Designing a minibinder against the twitching motility protein PilT

Target, from Mahella PilT: MLNVIFGETGSGKTKKMIDMANKAAESCKGDIVFIDDGKRYMYDLIHQVRFIDASEFKLDDPRVLYGFLCGIIARDFDIDMIFIDDFLKLVNMELDELDEFFSSLDQLSERIGVRIVADVSASPQNIPAFLNKYLIIEE

Starting binder, 68 residues: DDDDDDDDDDDDERFRRRIPFMLLLLRILREKSGDPAAMKFFMEVFLKGSPPNTERYREVFEEFLASQ

In silico complex, binder last:
Amino acid sequence: MLNVIFGETGSGKTKKMIDMANKAAESCKGDIVFIDDGKRYMYDLIHQVRFIDASEFKLDDPRVLYGFLCGIIARDFDIDMIFIDDFLKLVNMELDELDEFFSSLDQLSERIGVRIVADVSASPQNIPAFLNKYLIIEE
Amino acid sequence: DDDDDDDDDDDDERFRRRIPFMLLLLRILREKSGDPAAMKFFMEVFLKGSPPNTERYREVFEEFLASQ
Repeated sequence: MLNVIFGETGSGKTKKMIDMANKAAESCKGDIVFIDDGKRYMYDLIHQVRFIDASEFKLDDPRVLYGFLCGIIARDFDIDMIFIDDFLKLVNMELDELDEFFSSLDQLSERIGVRIVADVSASPQNIPAFLNKYLIIEE
Repeated sequence: DDDDDDDDDDDDERFRRRIPFMLLLLRILREKSGDPAAMKFFMEVFLKGSPPNTERYREVFEEFLASQ
């Protein structure tokens, strides 16, 4: 399933994502993958978490991101969870335009059995209705 | 403590088990968009670091692209 951590920049979403990934790596039998744009948080993750620096790739389109995720999953079919930090930064889309893409990620997650957790920075006053079924809100 | 030394035999076994899964994901990706850029990134990520059997994976991928 797809889960989304939503909140404003500086609300602690990345810290929560890191804490979740570290805990999952200690409890899950499969691999935990953490995707970020750059290596700023790489040393906050325990070494069992597989870190992928998305800035090494040109990921400026949701369809390219989808292919990127499929390639990661296909290379390592033992993945339990994928964490995607700062999701809107990785794609060149507005929050309102993500309905179809998130539906596609959720379907991929269910077909393959890989849980996907993404953090999304935006104003909570304008949460599109389609996000409600994915939300993990802890602020 | 020689777990890494046995990888050659495991690599061939892993290749045979991974191919159906790779093809499933390629099929899903083609169904979603078929975008050549997305296919390129799939291959780039999949082959990053030149894993064992890189050329065998590349052959399967090229055959997949040629199939439709």

The site centres on a helical stretch of the target from Arg63 to Arg75, where Gly67, Cys70, Gly71, Ile73 and Ala74 form a largely nonpolar surface. Around it lie the target's Glu56, the loop residues Phe57, Leu59 and Phe77, and the helical Ser104, Leu108, Arg111 and Ile112. The binder meets this site with two helices and an adjoining loop.

Every structure and effect on binding here comes from computation, not experiment. Each mutant is compared with the parent, meaning the best design so far. Mutated residues belong to the binder, and the residues they touch belong to the target.

Mutant 1. L25F, A37V and F46Y change Leu25, which rests on Cys70, Ile73, Ala74 and Ile112; Ala37, which grazes Val64; and Phe46, which lies against Ala74 and Arg75. Introducing them sharply decreases predicted affinity. The new residues keep the same partners, but binder Phe21 loses Ile73 and binder Glu44 loses Phe57. Added bulk may disturb neighbouring packing.

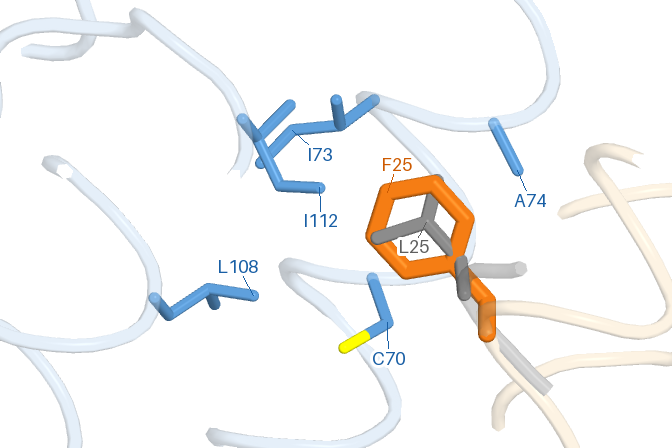
L25F beside target Cys70, Ile73, Ala74 and Ile112, with the old side chain gray, the new one orange and the target blue. In every panel, a dashed line is a polar contact in that particular model; some don't hold up in repeat predictions, and the text doesn't count them.

Mutant 2. L24I, I28R and F41W alter contacts with Ile112 (from Leu24), Tyr66, Leu108 and Arg111 (from Ile28), and Lys58, Leu59 and Val64 (from Phe41). Set against the parent, this mutant's predicted binding is far inferior. No reliable pose emerges, though an arginine facing target Arg111 could plausibly be repelled.

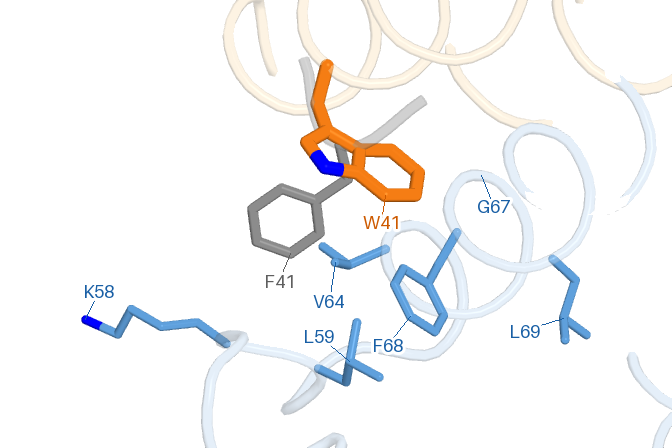
F41W with target Lys58, Leu59, Val64 and Phe68.

Mutant 3. R18L, E31R and F46L replace Arg18, which touches Phe77 and hydrogen-bonds to the Arg75 backbone; Glu31, which pairs with Arg111; and Phe46, on Ala74 and Arg75. This mutant should bind far less avidly than the parent. Its placement is uncertain, but leucine cannot make a side-chain hydrogen bond, and E31R turns attraction into likely repulsion.

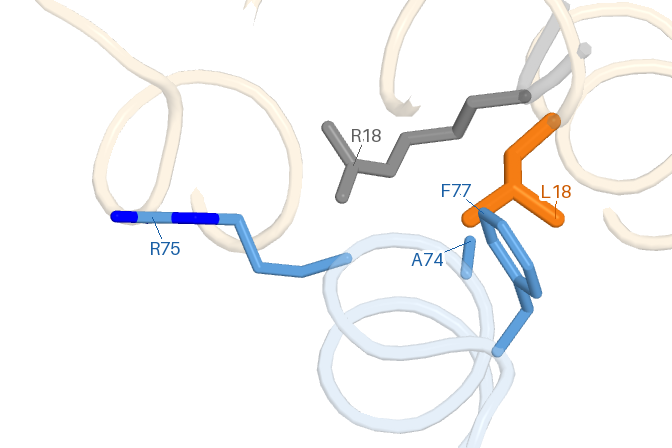
R18L, overlaid on the parent's pose, near target Arg75 and Phe77.

Mutant 4. R18K, V45I, F46W and K48S change three residues that contact Arg75, including Lys48, which also forms a salt bridge with Glu56. The fourth, Val45, nestles among Phe57, Phe68, Gly71 and Ile72. The computed binding is much weaker than the parent's, with no dependable pose. Crowding and a lost salt bridge are both possible causes.

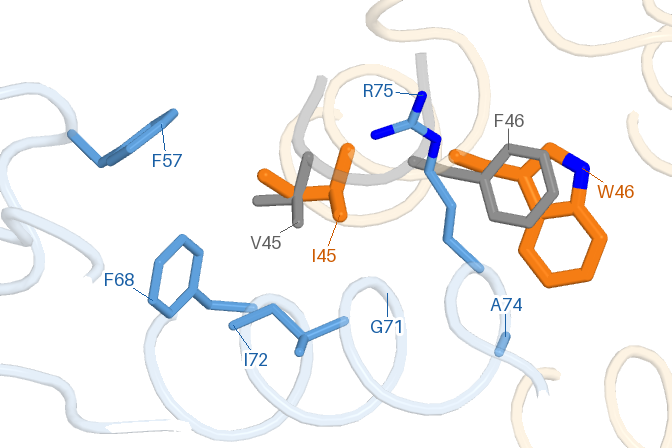
V45I and F46W with target Phe57, Phe68, Gly71 and Arg75.

Mutant 5. K32L, A37W, F41I and E44D affect Lys32, which lies on Tyr66 and hydrogen-bonds to Ser104; Ala37 and Phe41, both near Val64; and Glu44, on Phe57. Together they greatly reduce predicted affinity. The complex cannot be modelled with confidence, and tryptophan may simply be too large for an alanine's place.

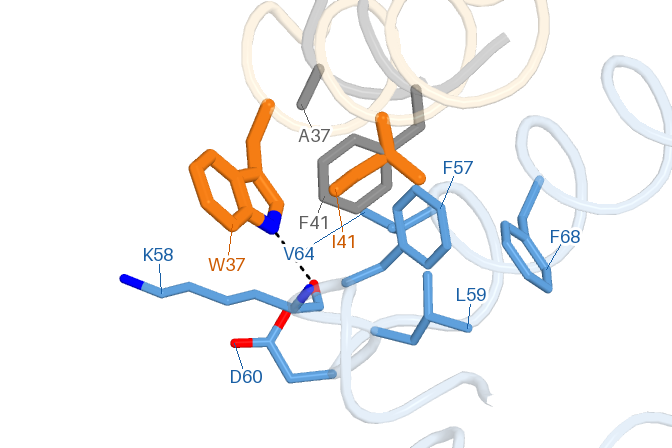
F41I and A37W with target Phe57, Leu59 and Val64.

Mutant 6. L29V, E44T and F46K replace residues touching Tyr66 and Gly67, Phe57, and Ala74 and Arg75, respectively. Modelled binding proves far inferior to the parent's. Val29 adds Cys70 and Lys46 hydrogen-bonds to the Ala74 backbone, but Thr44 loses steady contact. Binder Lys48 and Pro51 also lose interactions with target Arg75, which may tolerate the new positive charge poorly.

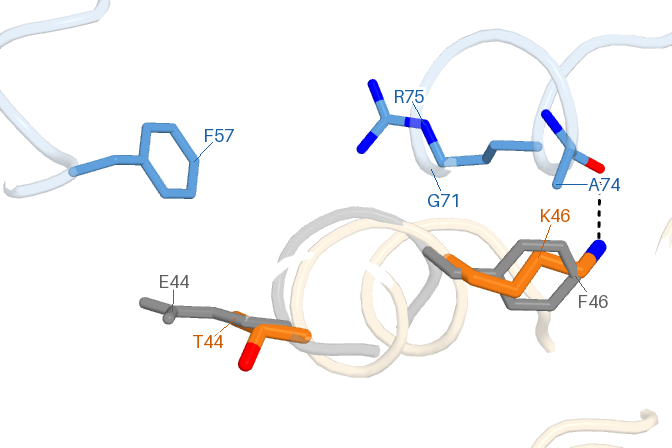
F46K and E44T with target Phe57, Ala74 and Arg75.

Mutant 7. F21H, K32P, F41A and F42A remove Lys32 from Tyr66 and Ser104, along with three rings: Phe21 on Ile73, Ala74, Phe77 and Ile112; Phe41 on Lys58, Leu59 and Val64; and Phe42 on Cys70, Gly71 and Ala74. The mutant is expected to bind far less avidly. No convincing pose remains. Much nonpolar surface disappears at once, and proline may disrupt the first helix.

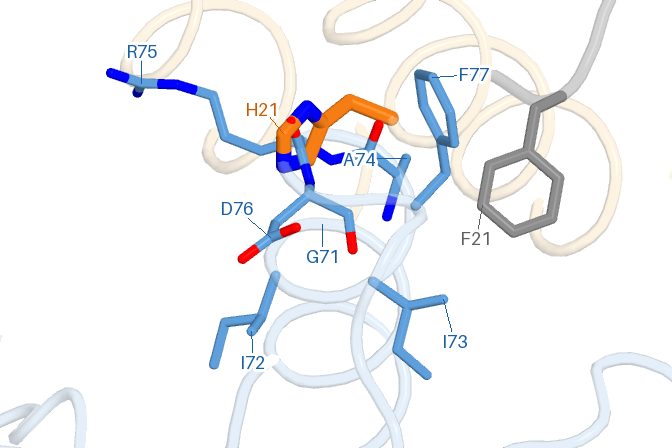
F21H, overlaid on the parent's pose, near target Ile73, Ala74 and Phe77.

Mutant 8. D35E, F42Y and V45Y lengthen Asp35, which brushes Arg63, and enlarge Phe42 and Val45, which both sit against Gly71. This binder is predicted to bind much more weakly and has no settled pose. A glycine lets a partner approach the helix closely, so there may be little room for two tyrosines.

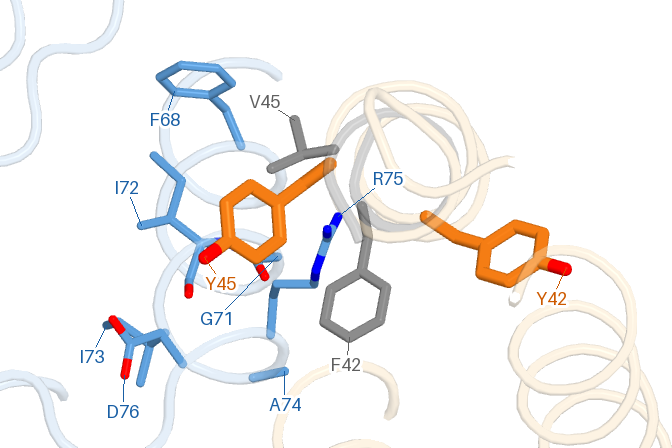
V45Y and F42Y, overlaid on the parent's pose, near target Phe68, Gly71 and Ala74.

Mutant 9. R18K, L25M, F42H and K48R exchange two basic residues that contact Arg75 and two nonpolar residues that share Cys70 and Ala74. Introducing them causes a large fall in predicted affinity. Without a trustworthy pose the cause is unclear, although burying a polar histidine could be costly.

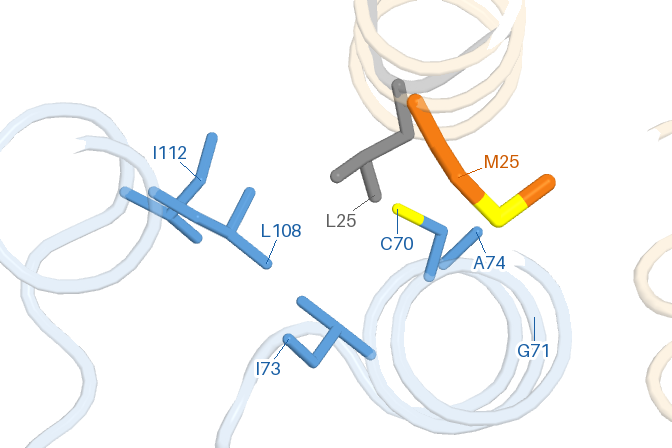
L25M, overlaid on the parent's pose, near target Cys70, Ile73 and Ile112.

Mutant 10. F21W, F46L and P51N change Phe21, in the Ile73 and Phe77 patch, and Phe46 and Pro51, both against Arg75. Compared with the parent, predicted binding is inferior. Trp21 keeps its partners and adds a hydrogen bond to the Ile73 backbone. However, position 46 loses its backbone hydrogen bond to Arg75 and Asn51 makes no steady contact, which may outweigh that gain.

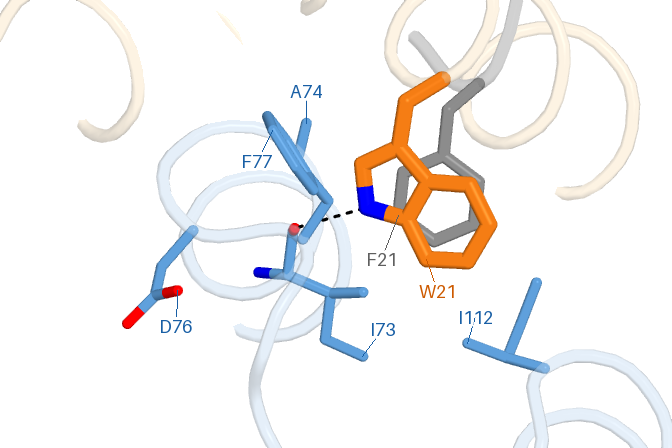
F21W with target Ile73, Ala74, Phe77 and Ile112.

Mutant 11. F21V, L24I, K32Y and F46Q alter Phe21 and Leu24, which share Ile112; Lys32, on Tyr66 and Ser104; and Phe46, on Ala74 and Arg75. This mutant should bind less avidly. Tyr32 reaches Arg63 and Phe101 but loses the Ser104 hydrogen bond, while Gln46 keeps its contacts. Val21 retains only Phe77 and Ile24 merely grazes Ile112, so thinner packing is a likely cause.

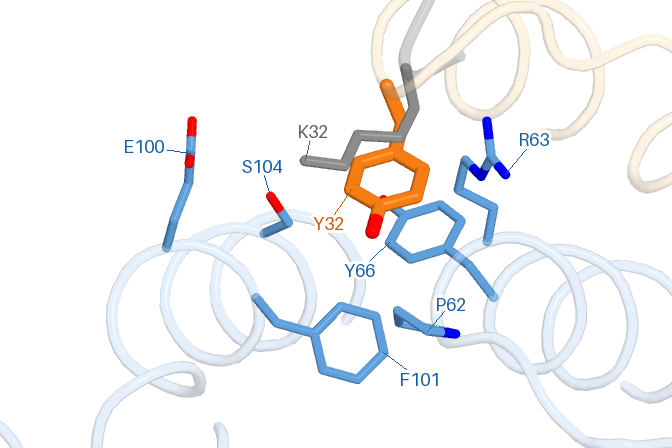
K32Y with target Arg63, Tyr66, Phe101 and Ser104.

Mutant 12. L29A, S33T and E44A change Leu29, on Tyr66 and Gly67; Ser33, barely reaching Arg63; and Glu44, on Phe57. This binder is predicted to bind more strongly and becomes the parent. Ala29 now meets Cys70, Thr33 packs against Arg63 and Tyr66, and Ala44 keeps Phe57. The helices may seat better, even though binder Glu31 loses its salt bridge and binder Asp35 approaches the like-charged target Asp61.

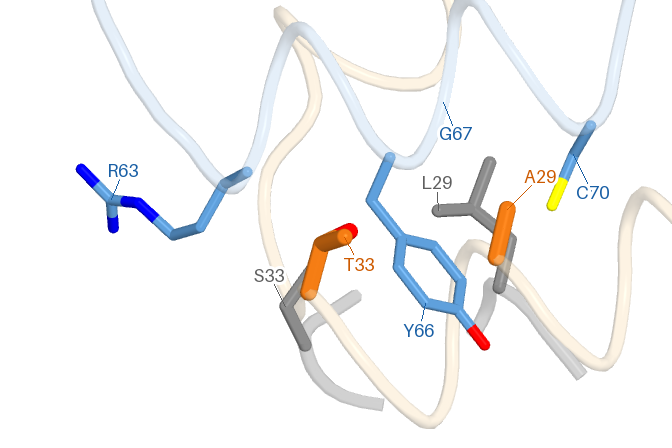
L29A and S33T with target Arg63, Tyr66, Gly67 and Cys70.

Mutant 13. R17K, A38L and L47E alter residues with only glancing contacts: Arg17 with Phe77, Ala38 with Arg63, Val64, Gly67 and Phe68, and Leu47 with Arg75. Introducing them lowers predicted affinity steeply, leaving no reliable pose. Light contact need not mean spare room, and Leu38 may collide with the target helix.

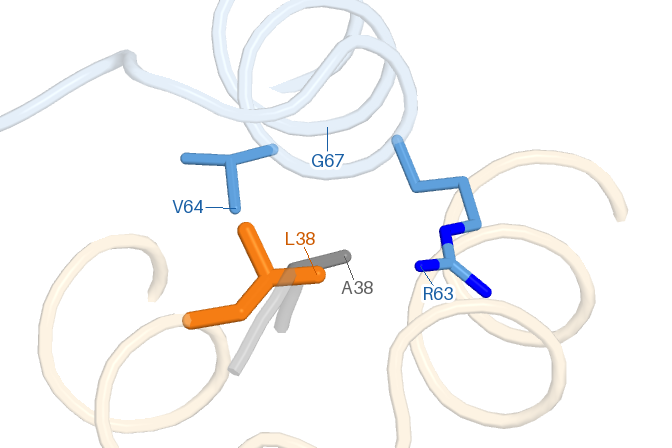
A38L with target Arg63, Val64 and Gly67.

Mutant 14. L25M, D35S, F41A and S50F change Leu25, in the Cys70 patch; Asp35, paired with Arg63 but close to Asp61; Phe41, on Phe57, Leu59 and Val64; and Ser50, which has no steady partner. Predicted binding is superior, and this mutant becomes the parent. Met25 keeps all four partners, Ser35 still touches Arg63, Ala41 meets Phe68, and Phe50 makes no lasting contact. Relief of repulsion and a closer fit may outweigh the lost salt bridge. L25M and F41A also appeared in weaker mutants, so the accompanying mutations matter.

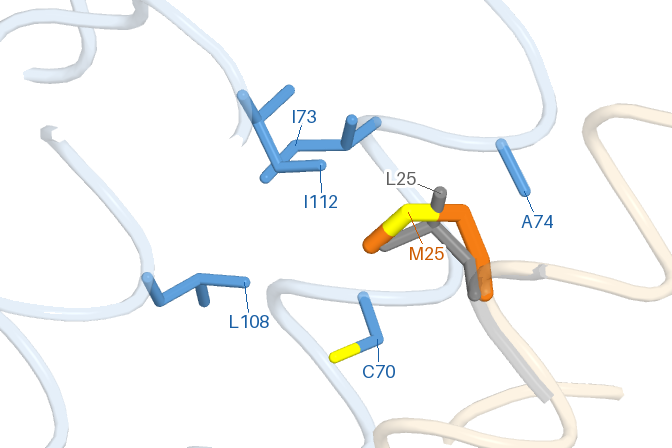
L25M with target Cys70, Ile73, Ala74 and Ile112.

Mutant 15. R27Q, K32A and F42A replace Arg27, which has no steady partner; Lys32, on Tyr66 and Ser104; and Phe42, on Cys70, Gly71 and Ala74. The mutant should bind far less avidly. Gln27 stays uninvolved, Ala32 keeps only Tyr66, and Ala42 touches only Gly67. Binder Phe46 and Lys48 lose their backbone hydrogen bonds to Arg75, suggesting that the missing ring helps position the second helix.

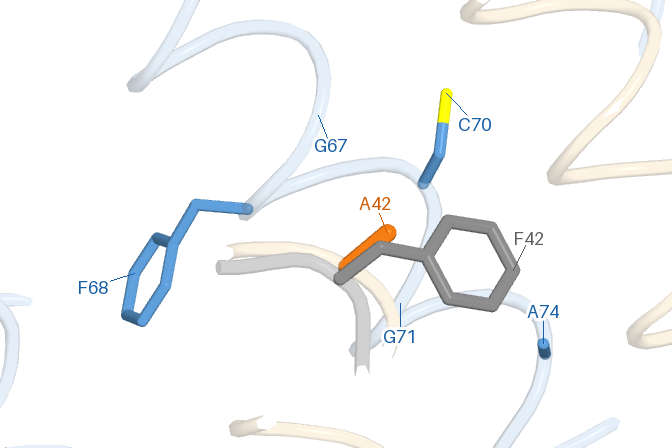
F42A with target Gly67, Cys70, Gly71 and Ala74.

Mutant 16. R18Y, A37V and A44M enlarge or reshape Arg18, now near the like-charged Arg75; Ala37, grazing Val64; and Ala44, on Phe57. The computed binding is weaker than the parent's. Tyr18 packs against Arg75 and Phe77, Val37 against Val64, and Met44 against Phe57, while binder Phe50 replaces Pro51 on Arg75. These contacts do not explain the decline.

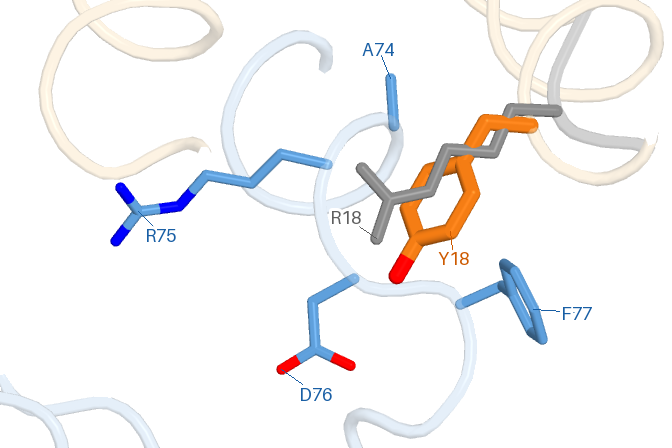
R18Y with target Arg75 and Phe77.

Mutant 17. R18W, A29W, F46Y and P51D change three residues around Arg75, plus Ala29 on Cys70. Introducing them markedly decreases predicted affinity, and no credible pose is found. Tryptophan at 29 may be too bulky for a position that accommodates alanine and leucine.

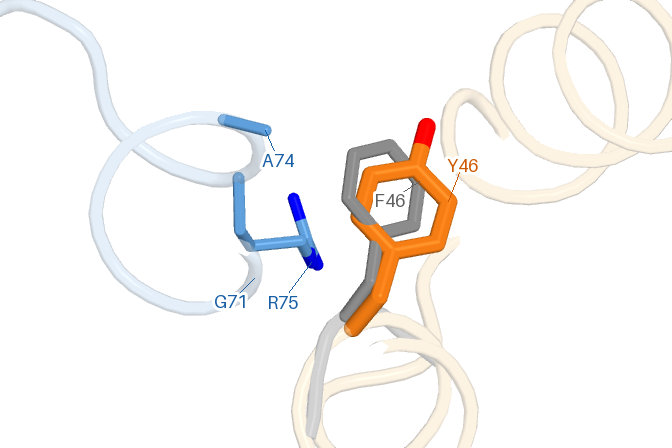
F46Y with target Gly71, Ala74 and Arg75.

Mutant 18. F21E, M25Q and F42L replace three residues that converge on Ala74 and also cover Ile73 or Cys70. Against the parent, predicted binding is far inferior. The pose is unresolved, but burying glutamate and glutamine on this nonpolar surface would probably be unfavorable.

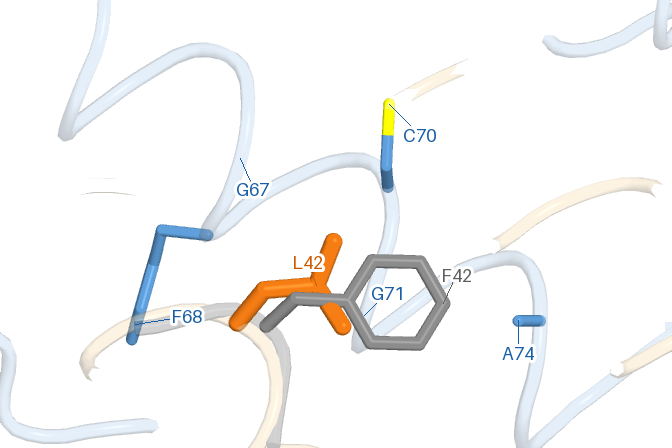
F42L with target Cys70, Gly71 and Ala74.

Mutant 19. I28Y, S35P and P51F change Ile28, on Tyr66 and Arg111; Ser35, on Arg63; and Pro51, on Arg75. This mutant should bind far less avidly. Tyr28 trades Tyr66 for Leu108 and Ile112, Pro35 keeps Arg63, and Phe51 loses steady contact. Moving two prolines could reshape the loops, though the contacts alone hardly explain so large a drop.

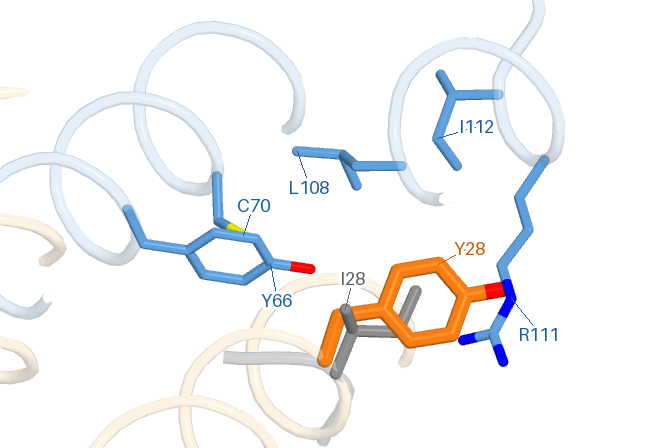
I28Y with target Tyr66, Leu108, Arg111 and Ile112.

The best design is mutant 14, which carries L25M, L29A, S33T, D35S, F41A, E44A and S50F. Its modelled interface is confident, and its predicted binding is far better than the starting binder's.

Final binder: DDDDDDDDDDDDERFRRRIPFMLLMLRIAREKTGSPAAMKAFMAVFLKGFPPNTERYREVFEEFLASQ

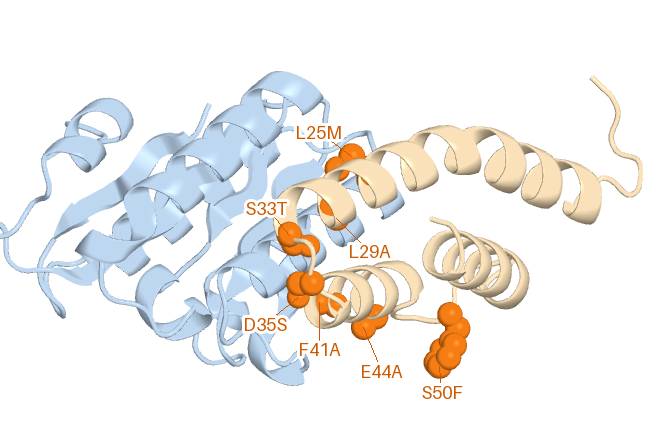
The final complex, with the target pale blue, the binder pale orange and side chains that differ from the start as orange spheres.

No mutation was tested alone, so the lessons concern combinations. The predictions favor a nonpolar core over target Cys70 to Ala74: phenylalanines at binder positions 21, 42 and 46, methionine or leucine at 25, and a compact valine at 45. Around it they favor alanines at binder 29, 41 and 44, threonine at 33 and a neutral serine at 35. The best design also keeps Ile28 and Lys32 on target Tyr66, Lys48 paired with target Glu56, and Pro51 and two backbone hydrogen bonds on target Arg75.

The predictions disfavor polar replacements in the core, loss of the Phe42 ring, and extra bulk at binder positions 37, 38 and 45. Close fit appears to matter more on this target than large side chains or additional contacts.